Engineer: A helical glutamate sits at the heart of this site on a CBS domain-containing protein from Bacillales.

The target is: MAVIEEVMTRSVETCSPSSSVIEVAKKMKELDVGVMPLEEGNQLVGLVTDRDIVINGLAEKETGDFKARDVMTKDPECVHPDTDINEAFNLMSEKQIRRLPVVDQNNQLAGIVSIGDLAVKLNENRESGDALDQISRPAKPEK

The starting nanobody is: EVQLVESGGGVVQPGGSLRLSCVASRIISNGPRDAWYRQTPGNQRDWLATIMRSDRIFYADSVKGRFTVSRDNAKNTVYLQMNSLRPEDTALYYCRDGRHRYWGQGTLVTVSS

Backbone model:
């Protein structure tokens, strides 16, 4: 079965936990993403989302003068390069995660994977291996 | 080094049941989840199930309804209860956490009459 290493992006943009949320938001806008990994000393230390900035930052602190570490998720969901892509897809779907950091056994950032990349890979596998199974499924829901 | 020790494999007839255990030789890594995989002869390892730190559980379609994962946090142990076993379930079964560096030797399950 396919593993995360086959579909992950190895060049990952990150911010420091010491970055201001304004710097993080600008980078999110530039990259068109809603999630930013935070890295310090070549280690993944957290994640920050655009929702974190609004809900946990602006709504609570009444100012924009706070740092990524002040609003980050400190123990984020991660996968490994040899995680099965079906496992990762189920995790991302259940947690409603669009992008997921990939870390090695030492918690060093190895890459990032999107749910879209997983969906494309899974669809390729289904088209190759499960054509007969798809024919046997109902084409439309019953009334 | 950290080792995960799978046990509970054996020979069972079709329709039978087995319970596998996965025990860490020392503290399991800080990963938020544990997973079961299996490898059939001539094939790659297949993911079977994952249990989250929250106790949410995800199953591969191939085993949903027949296999159940549970965890005893006090004993640092994860279990795989396998029911309604079929010959195609014959495989070497592995457990894994998110921080474990190596695959263990696994535990062999053989389903045959």
């Amino acid at each position: 079965m396919a593993v995360i290493e086959e579909v992950m992006t190895r060049s990952v943009e990150t911010c420091s936990p010491s970055s201001s949320v304004i710097e993080v938001a600008k980078k999110m806008k530039e990259l068109d993403v809603g999630v930013m990994p935070l890295e310090e000393g070549n280690q993944l230390v957290g994640l920050v989302t655009d929702r974190d900035i609004v809900i946990n930052g602006l709504a609570e602190k009444e100012t924009g003068d706070f740092k990524a570490r002040d609003v980050m998720t400190k123990d984020p969901e991660c996968v490994h390069p040899d995680t099965d892509i079906n496992e990762a897809f189920n995790l991302m779907s259940e947690k409603q995660i669009r992008r997921l950091p990939v870390v090695d056994q030492n918690n060093q950032l190895a890459g990032i994977v999107s749910i879209g990349d997983l969906a494309v890979k899974l669809n390729e596998n289904r088209e190759s291996g499960d054509a007969l199974d798809q024919i046997s499924r109902p084409a439309k829901p019953e009334k | 080094e950290v080792q995960l020790v799978e046990s509970g494999g054996g020979v069972v007839q079709p329709g039978g049941s087995l319970r596998l255990s996965c025990v860490a030789s020392r503290i399991i890594s800080n990963g938020p989840r544990d997973a079961w995989y299996r490898q059939t002869p001539g094939n790659q390892r297949d993911w079977l199930a994952t249990i989250m730190r929250s106790d949410r559980i995800f199953y591969a379609d191939s085993v949903k309804g027949r296999f159940t994962v549970s965890r005893d946090n006090a004993k640092n142990t994860v279990y795989l209860q396998m029911n309604s076993l079929r010959p195609e379930d014959t495989a070497l079964y592995y457990c894994r956490d998110g921080r474990h560096r190596y695959w263990g030797q696994g535990t062999l399950v053989t389903v045959s009459s």

How do they meet?

Analyst: That glutamate, target Glu87, accepts hydrogen bonds from binder Tyr37 and Thr50, with framework Trp47 lying against it. CDR2 covers the same helix, while CDR1 and CDR3 reach neighboring loops. All structures and binding effects here are computed estimates, untested by experiment.

Engineer: Say whether G98L/H100N raises predicted binding.

Analyst: It doesn't; it lowers it. In CDR3, Gly98's backbone hydrogen-bonds to target His80, and His100 grazes target Gln105. The variant has no reliable pose, and neither swap can be blamed alone.

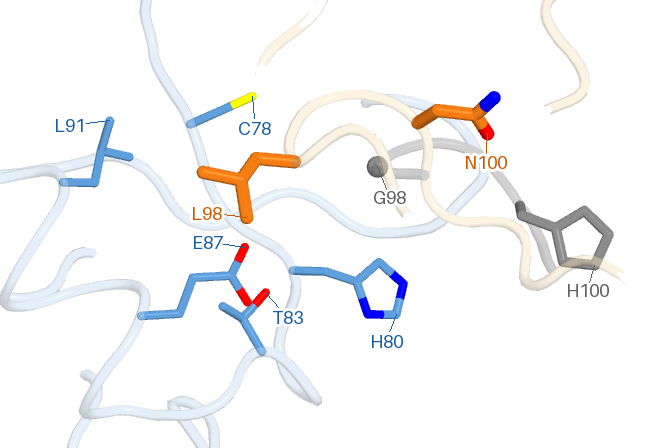
G98L/H100N, with old side chains gray, new ones orange, and target residues including His80 and Glu87 blue. Dashes in these pictures mark polar contacts in a single prediction; the text follows the consensus of the predictions, so the two can differ.

Engineer: True or false: compared with the baseline, R96K changes predicted binding very little.

Analyst: False; it deteriorates. Arg96 in CDR3 forms a salt bridge with target Asp82. Lysine keeps the charge but yields no dependable pose, suggesting that arginine's reach or broad guanidinium group matters.

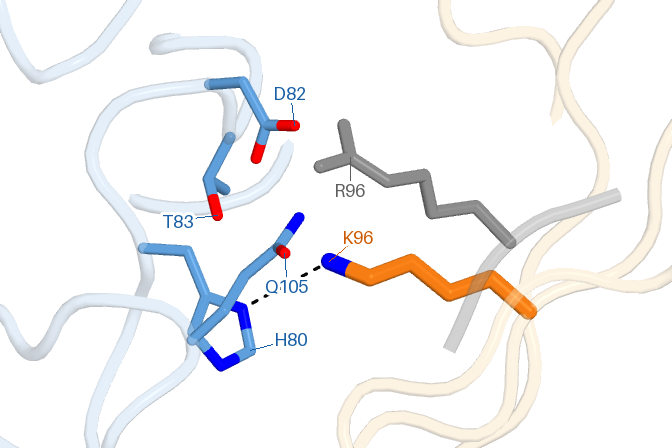
R96K near target His80, Asp82 and Thr83.

Engineer: Is binding enhanced by G98T?

Analyst: No, it is predicted to be essentially unaltered. Threonine keeps the backbone bond to target His80, which needs no particular side chain. Binder Arg99 gains a salt bridge to target Asp75 without evident benefit, so the baseline stays.

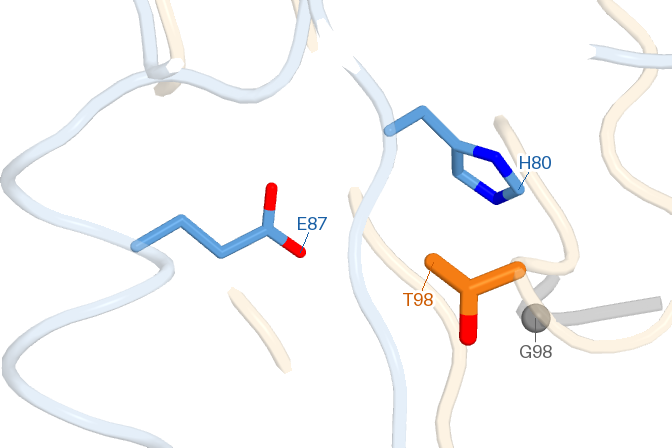
G98T near target His80 and Glu87, with the old binder laid onto the new pose.

Engineer: Say whether R33G raises binding.

Analyst: It doesn't; predicted binding is flat. CDR1 loses Arg33's hydrogen bond to the backbone of target Cys78, and binder Gly98 releases target His80. Perhaps new packing compensates: binder Pro32 meets target Leu91, and binder Met52 meets target Glu94 and Lys95. Arg33 stays.

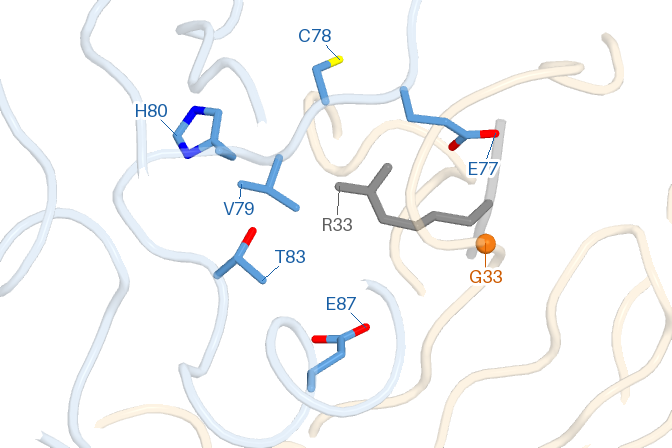
R33G near target Glu77, Cys78 and Glu87.

Engineer: True or false: R33P makes little difference.

Analyst: False; modeled binding deteriorates, and the pose is uncertain. Proline cannot supply arginine's bond to target Cys78. Since glycine is tolerated on this baseline, proline's rigid ring may prevent the loop from adjusting.

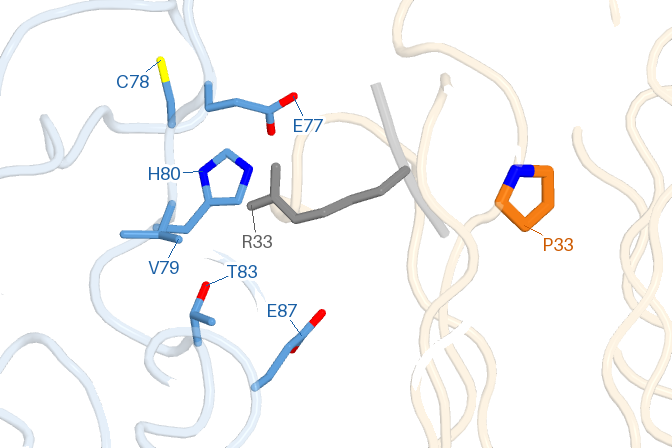
R33P laid onto the earlier pose, near target Glu77, Cys78 and Glu87.

Engineer: Is predicted binding enhanced by F58N?

Analyst: No, diminished. Phe58 in CDR2 rests against target Asn90 and Glu94. The variant cannot be placed reliably, but a small polar amide probably covers the helix less well than a broad ring.

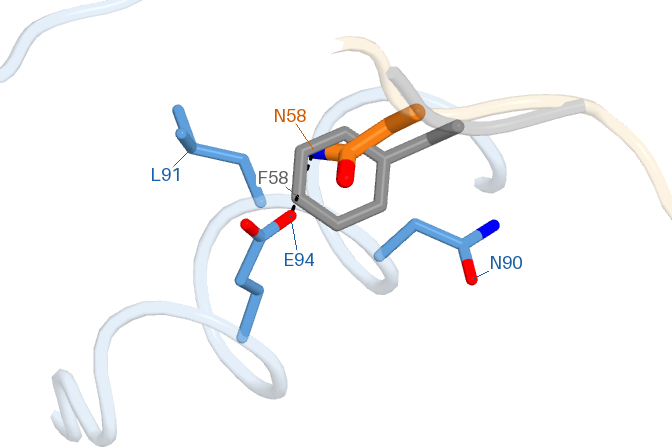
F58N near target Asn90, Leu91 and Glu94.

Engineer: Say whether A35R/F58L raises predicted binding.

Analyst: It doesn't; it lowers it. Ala35 in CDR1 just brushes target Glu87, so arginine may crowd that spot despite its complementary charge. Leucine also removes the ring lying on the target helix. No clear pose emerges, and either swap could be responsible.

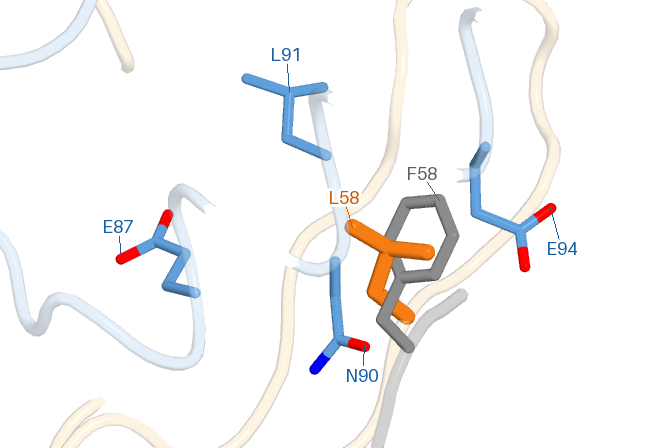
F58L near target Glu87, Asn90, Leu91 and Glu94.

Engineer: True or false: Y102T changes predicted binding very little.

Analyst: True. Tyr102 in CDR3 only skims target Gln105, and threonine makes no lasting contact, so the position seems peripheral. Added packing elsewhere, including binder Arg96 against target His80, brings no clear gain. The starting design remains the baseline.

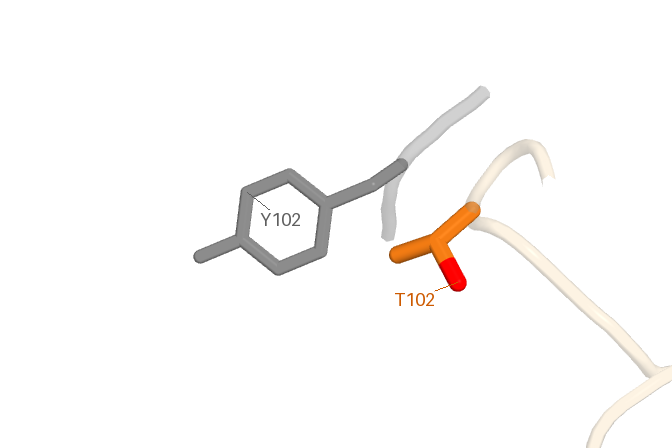
Y102T, with no target residue close enough to be drawn.

Engineer: Is binding enhanced by A35Y?

Analyst: No, it is predicted to diminish. A bulky ring replaces the methyl group beside target Glu87, leaving no trustworthy pose. Space there appears limited.

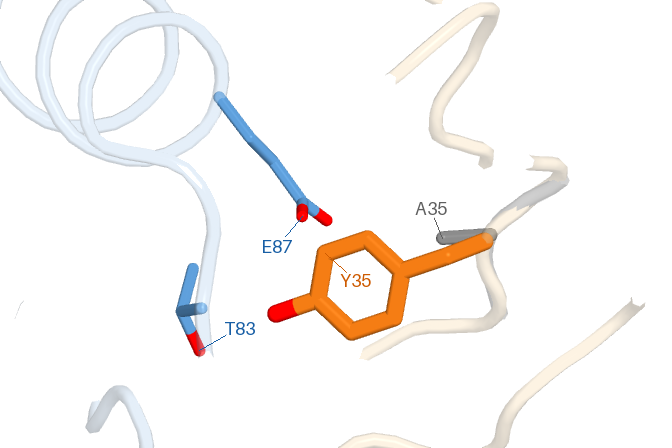
A35Y laid onto the earlier pose, near target Thr83 and Glu87.

Engineer: Say whether M52L raises predicted binding.

Analyst: It does, and it joins the baseline. Met52 in CDR2 presses on target Leu91, whereas leucine lightly touches Leu91, Glu94 and Lys95. A less flexible hydrophobic side chain may suit this spot, but those lighter contacts don't explain the gain.

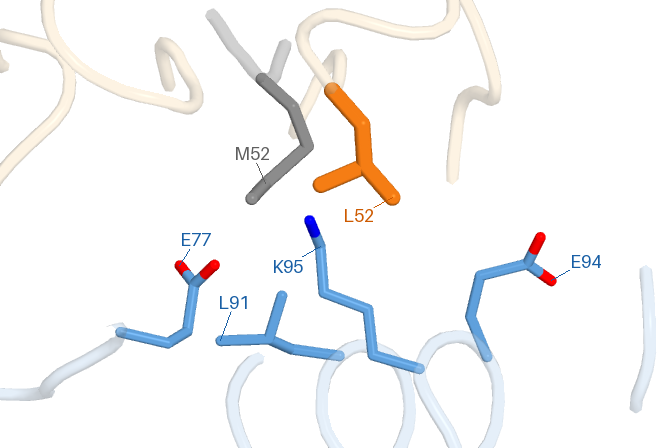
M52L near target Leu91, Glu94 and Lys95.

Engineer: True or false: I57T/R101G changes binding very little.

Analyst: False; predicted binding improves, and both swaps carry forward. Position 57 in CDR2 makes no stable contact either way. In CDR3, Arg101 lies against target His80 and Asn107 on this baseline, while glycine only grazes His80 and Gln105.

Binder Trp47, Leu52 and Phe58 gain packing on target Asn90, Lys95 and Leu91, respectively, while binder Thr50 loses its packing on Glu87. The nanobody may sit better on the helix, though the trial isolates neither swap.

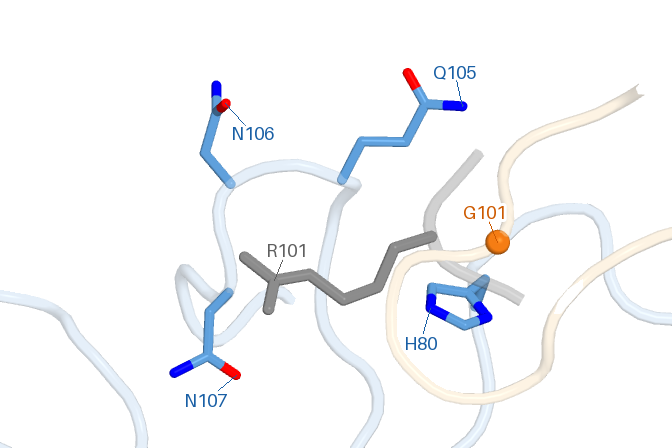
R101G near target His80, Gln105 and Asn107.

Engineer: Is predicted binding enhanced by R53F/R99E?

Analyst: No, greatly diminished. Arg53 in CDR2 and Arg99 in CDR3 both form salt bridges with target Asp75. Phenylalanine removes one charge and glutamate reverses the other, plausibly turning attraction into repulsion. The pose is unresolved, as is each swap's share.

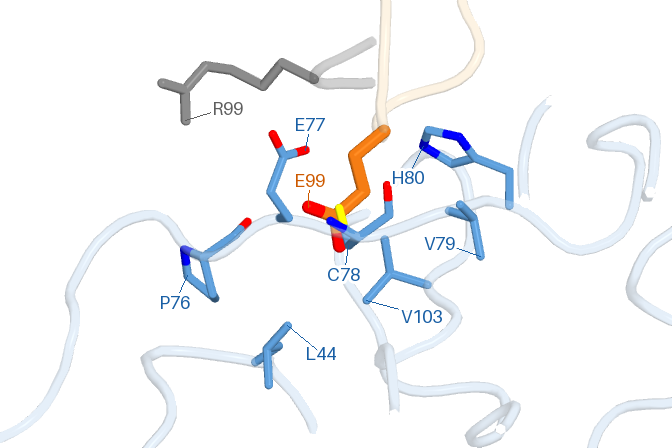
R99E laid onto the earlier pose, near target Pro76, Glu77, Cys78 and His80.

Engineer: Say whether R96S raises predicted binding.

Analyst: It doesn't; it lowers it sharply, with no reliable pose. Serine is short and neutral, unable to replace the salt bridge to target Asp82. Together with the lysine trial, this suggests a need for both charge and shape.

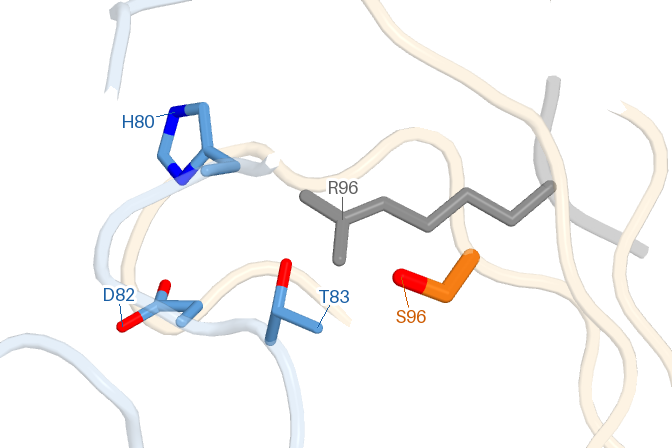
R96S near target His80, Asp82 and Thr83.

Engineer: True or false: R33L changes binding very little.

Analyst: False; modeled binding deteriorates severely. On this baseline, binder Arg33 forms salt bridges with target Glu77 and Glu87, bonds to the Cys78 backbone and leans on Leu91. Leucine offers none of that polar chemistry, and its placement is uncertain.

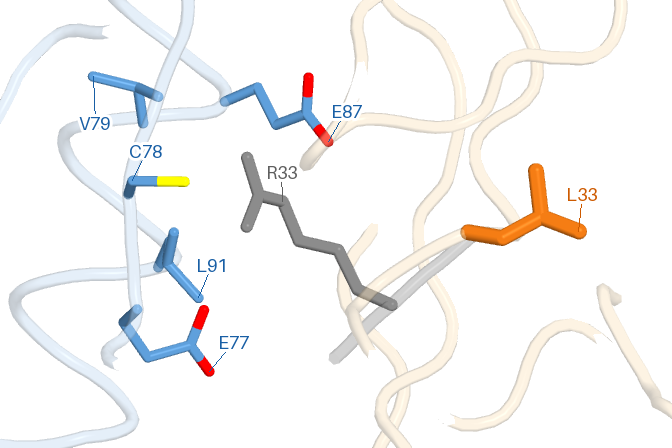
R33L laid onto the earlier pose, near target Glu77, Glu87 and Leu91.

Engineer: Is predicted binding enhanced by R33Q?

Analyst: No, greatly diminished. Glutamine keeps the packing on target Leu91 but loses the salt bridges and backbone bond, and extra packing elsewhere doesn't rescue it. Glycine's tolerance in the starting design may reflect that Arg33 lacks those salt bridges there.

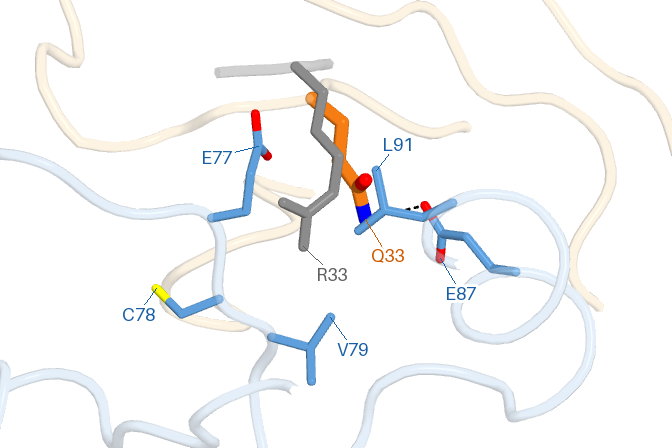
R33Q near target Glu77, Cys78, Glu87 and Leu91.

Engineer: Say whether T50Y raises predicted binding.

Analyst: It doesn't; it lowers it. Thr50 in CDR2 hydrogen-bonds to target Glu87. Tyrosine instead packs against Glu87 and Asn90 and bonds to Asn90 and the Leu91 backbone, while CDR3 gains contacts too. Losing the Glu87 bond, along with binder Phe58's contact with target Leu91, may outweigh these additions.

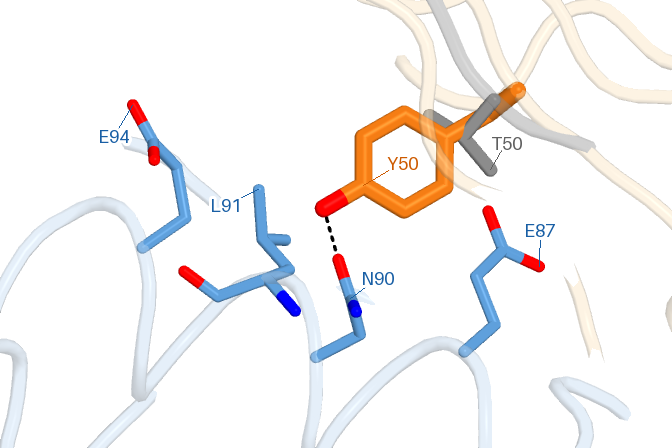
T50Y near target Glu87, Asn90 and Leu91.

Engineer: True or false: A35K/R56K changes predicted binding very little.

Analyst: False; it deteriorates steeply, leaving no convincing pose. Arg56 in CDR2 pairs with target Glu94, a salt bridge that lysine may reproduce poorly. Lysine at binder position 35 may also crowd target Glu87, so the causes can't be separated.

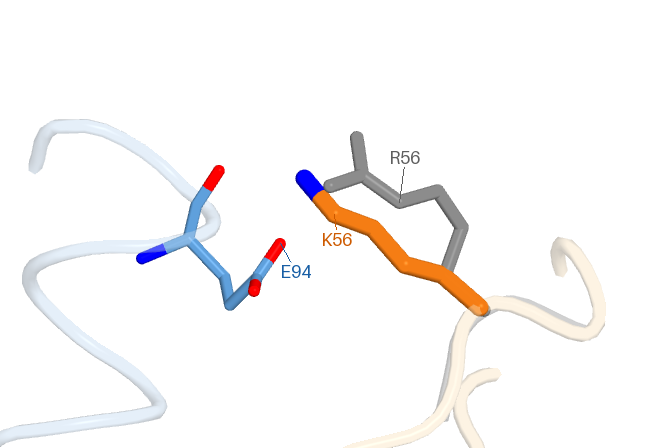
R56K laid onto the earlier pose, near target Glu94.

Engineer: Is predicted binding enhanced by R99N/G101S?

Analyst: No, diminished. Binder Asn99 makes a backbone hydrogen bond to target His80, and Ser101 packs against that histidine, but Arg99's salt bridge to target Asp75 is gone. Binder Pro32 also meets target Glu77. The lost charge pair is a plausible cause, though serine may contribute.

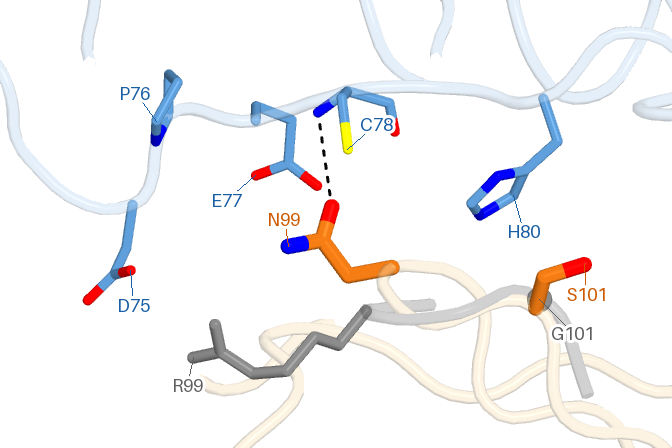
R99N/G101S near target Asp75, Glu77 and His80.

Engineer: Which design comes out best overall?

Analyst: The one carrying M52L/I57T/R101G: EVQLVESGGGVVQPGGSLRLSCVASRIISNGPRDAWYRQTPGNQRDWLATILRSDRTFYADSVKGRFTVSRDNAKNTVYLQMNSLRPEDTALYYCRDGRHGYWGQGTLVTVSS

It is predicted to bind far better than the start, with moderate confidence in its modeled interface.

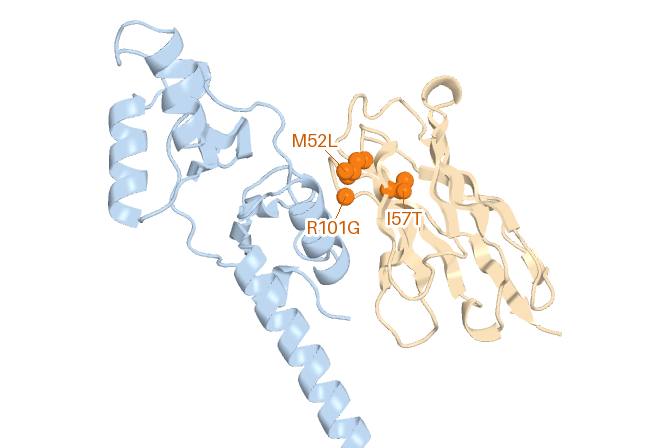
The final complex, target pale blue and binder pale orange, with the side chains changed by M52L/I57T/R101G as orange spheres.

Engineer: What does this target want from a binder?

Analyst: The predictions favor arginines facing its acidic residues. The clearest cases are binder Arg96 at target Asp82 and, in the improved design, binder Arg33 at target Glu77 and Glu87. Binder Arg53 and Arg99 at target Asp75, and binder Arg56 at target Glu94, also look useful, though that evidence comes from paired swaps.

Along the target helix, they favor aromatic binder residues Trp47 and Phe58, leucine at 52, and the hydroxyls of Tyr37 and Thr50 bonding to target Glu87. Binder Thr57 and Gly101 are favored as a pair. They argue against removing those arginine charges, putting proline at 33, or adding bulk at 35 or 50, even when a larger side chain makes new contacts.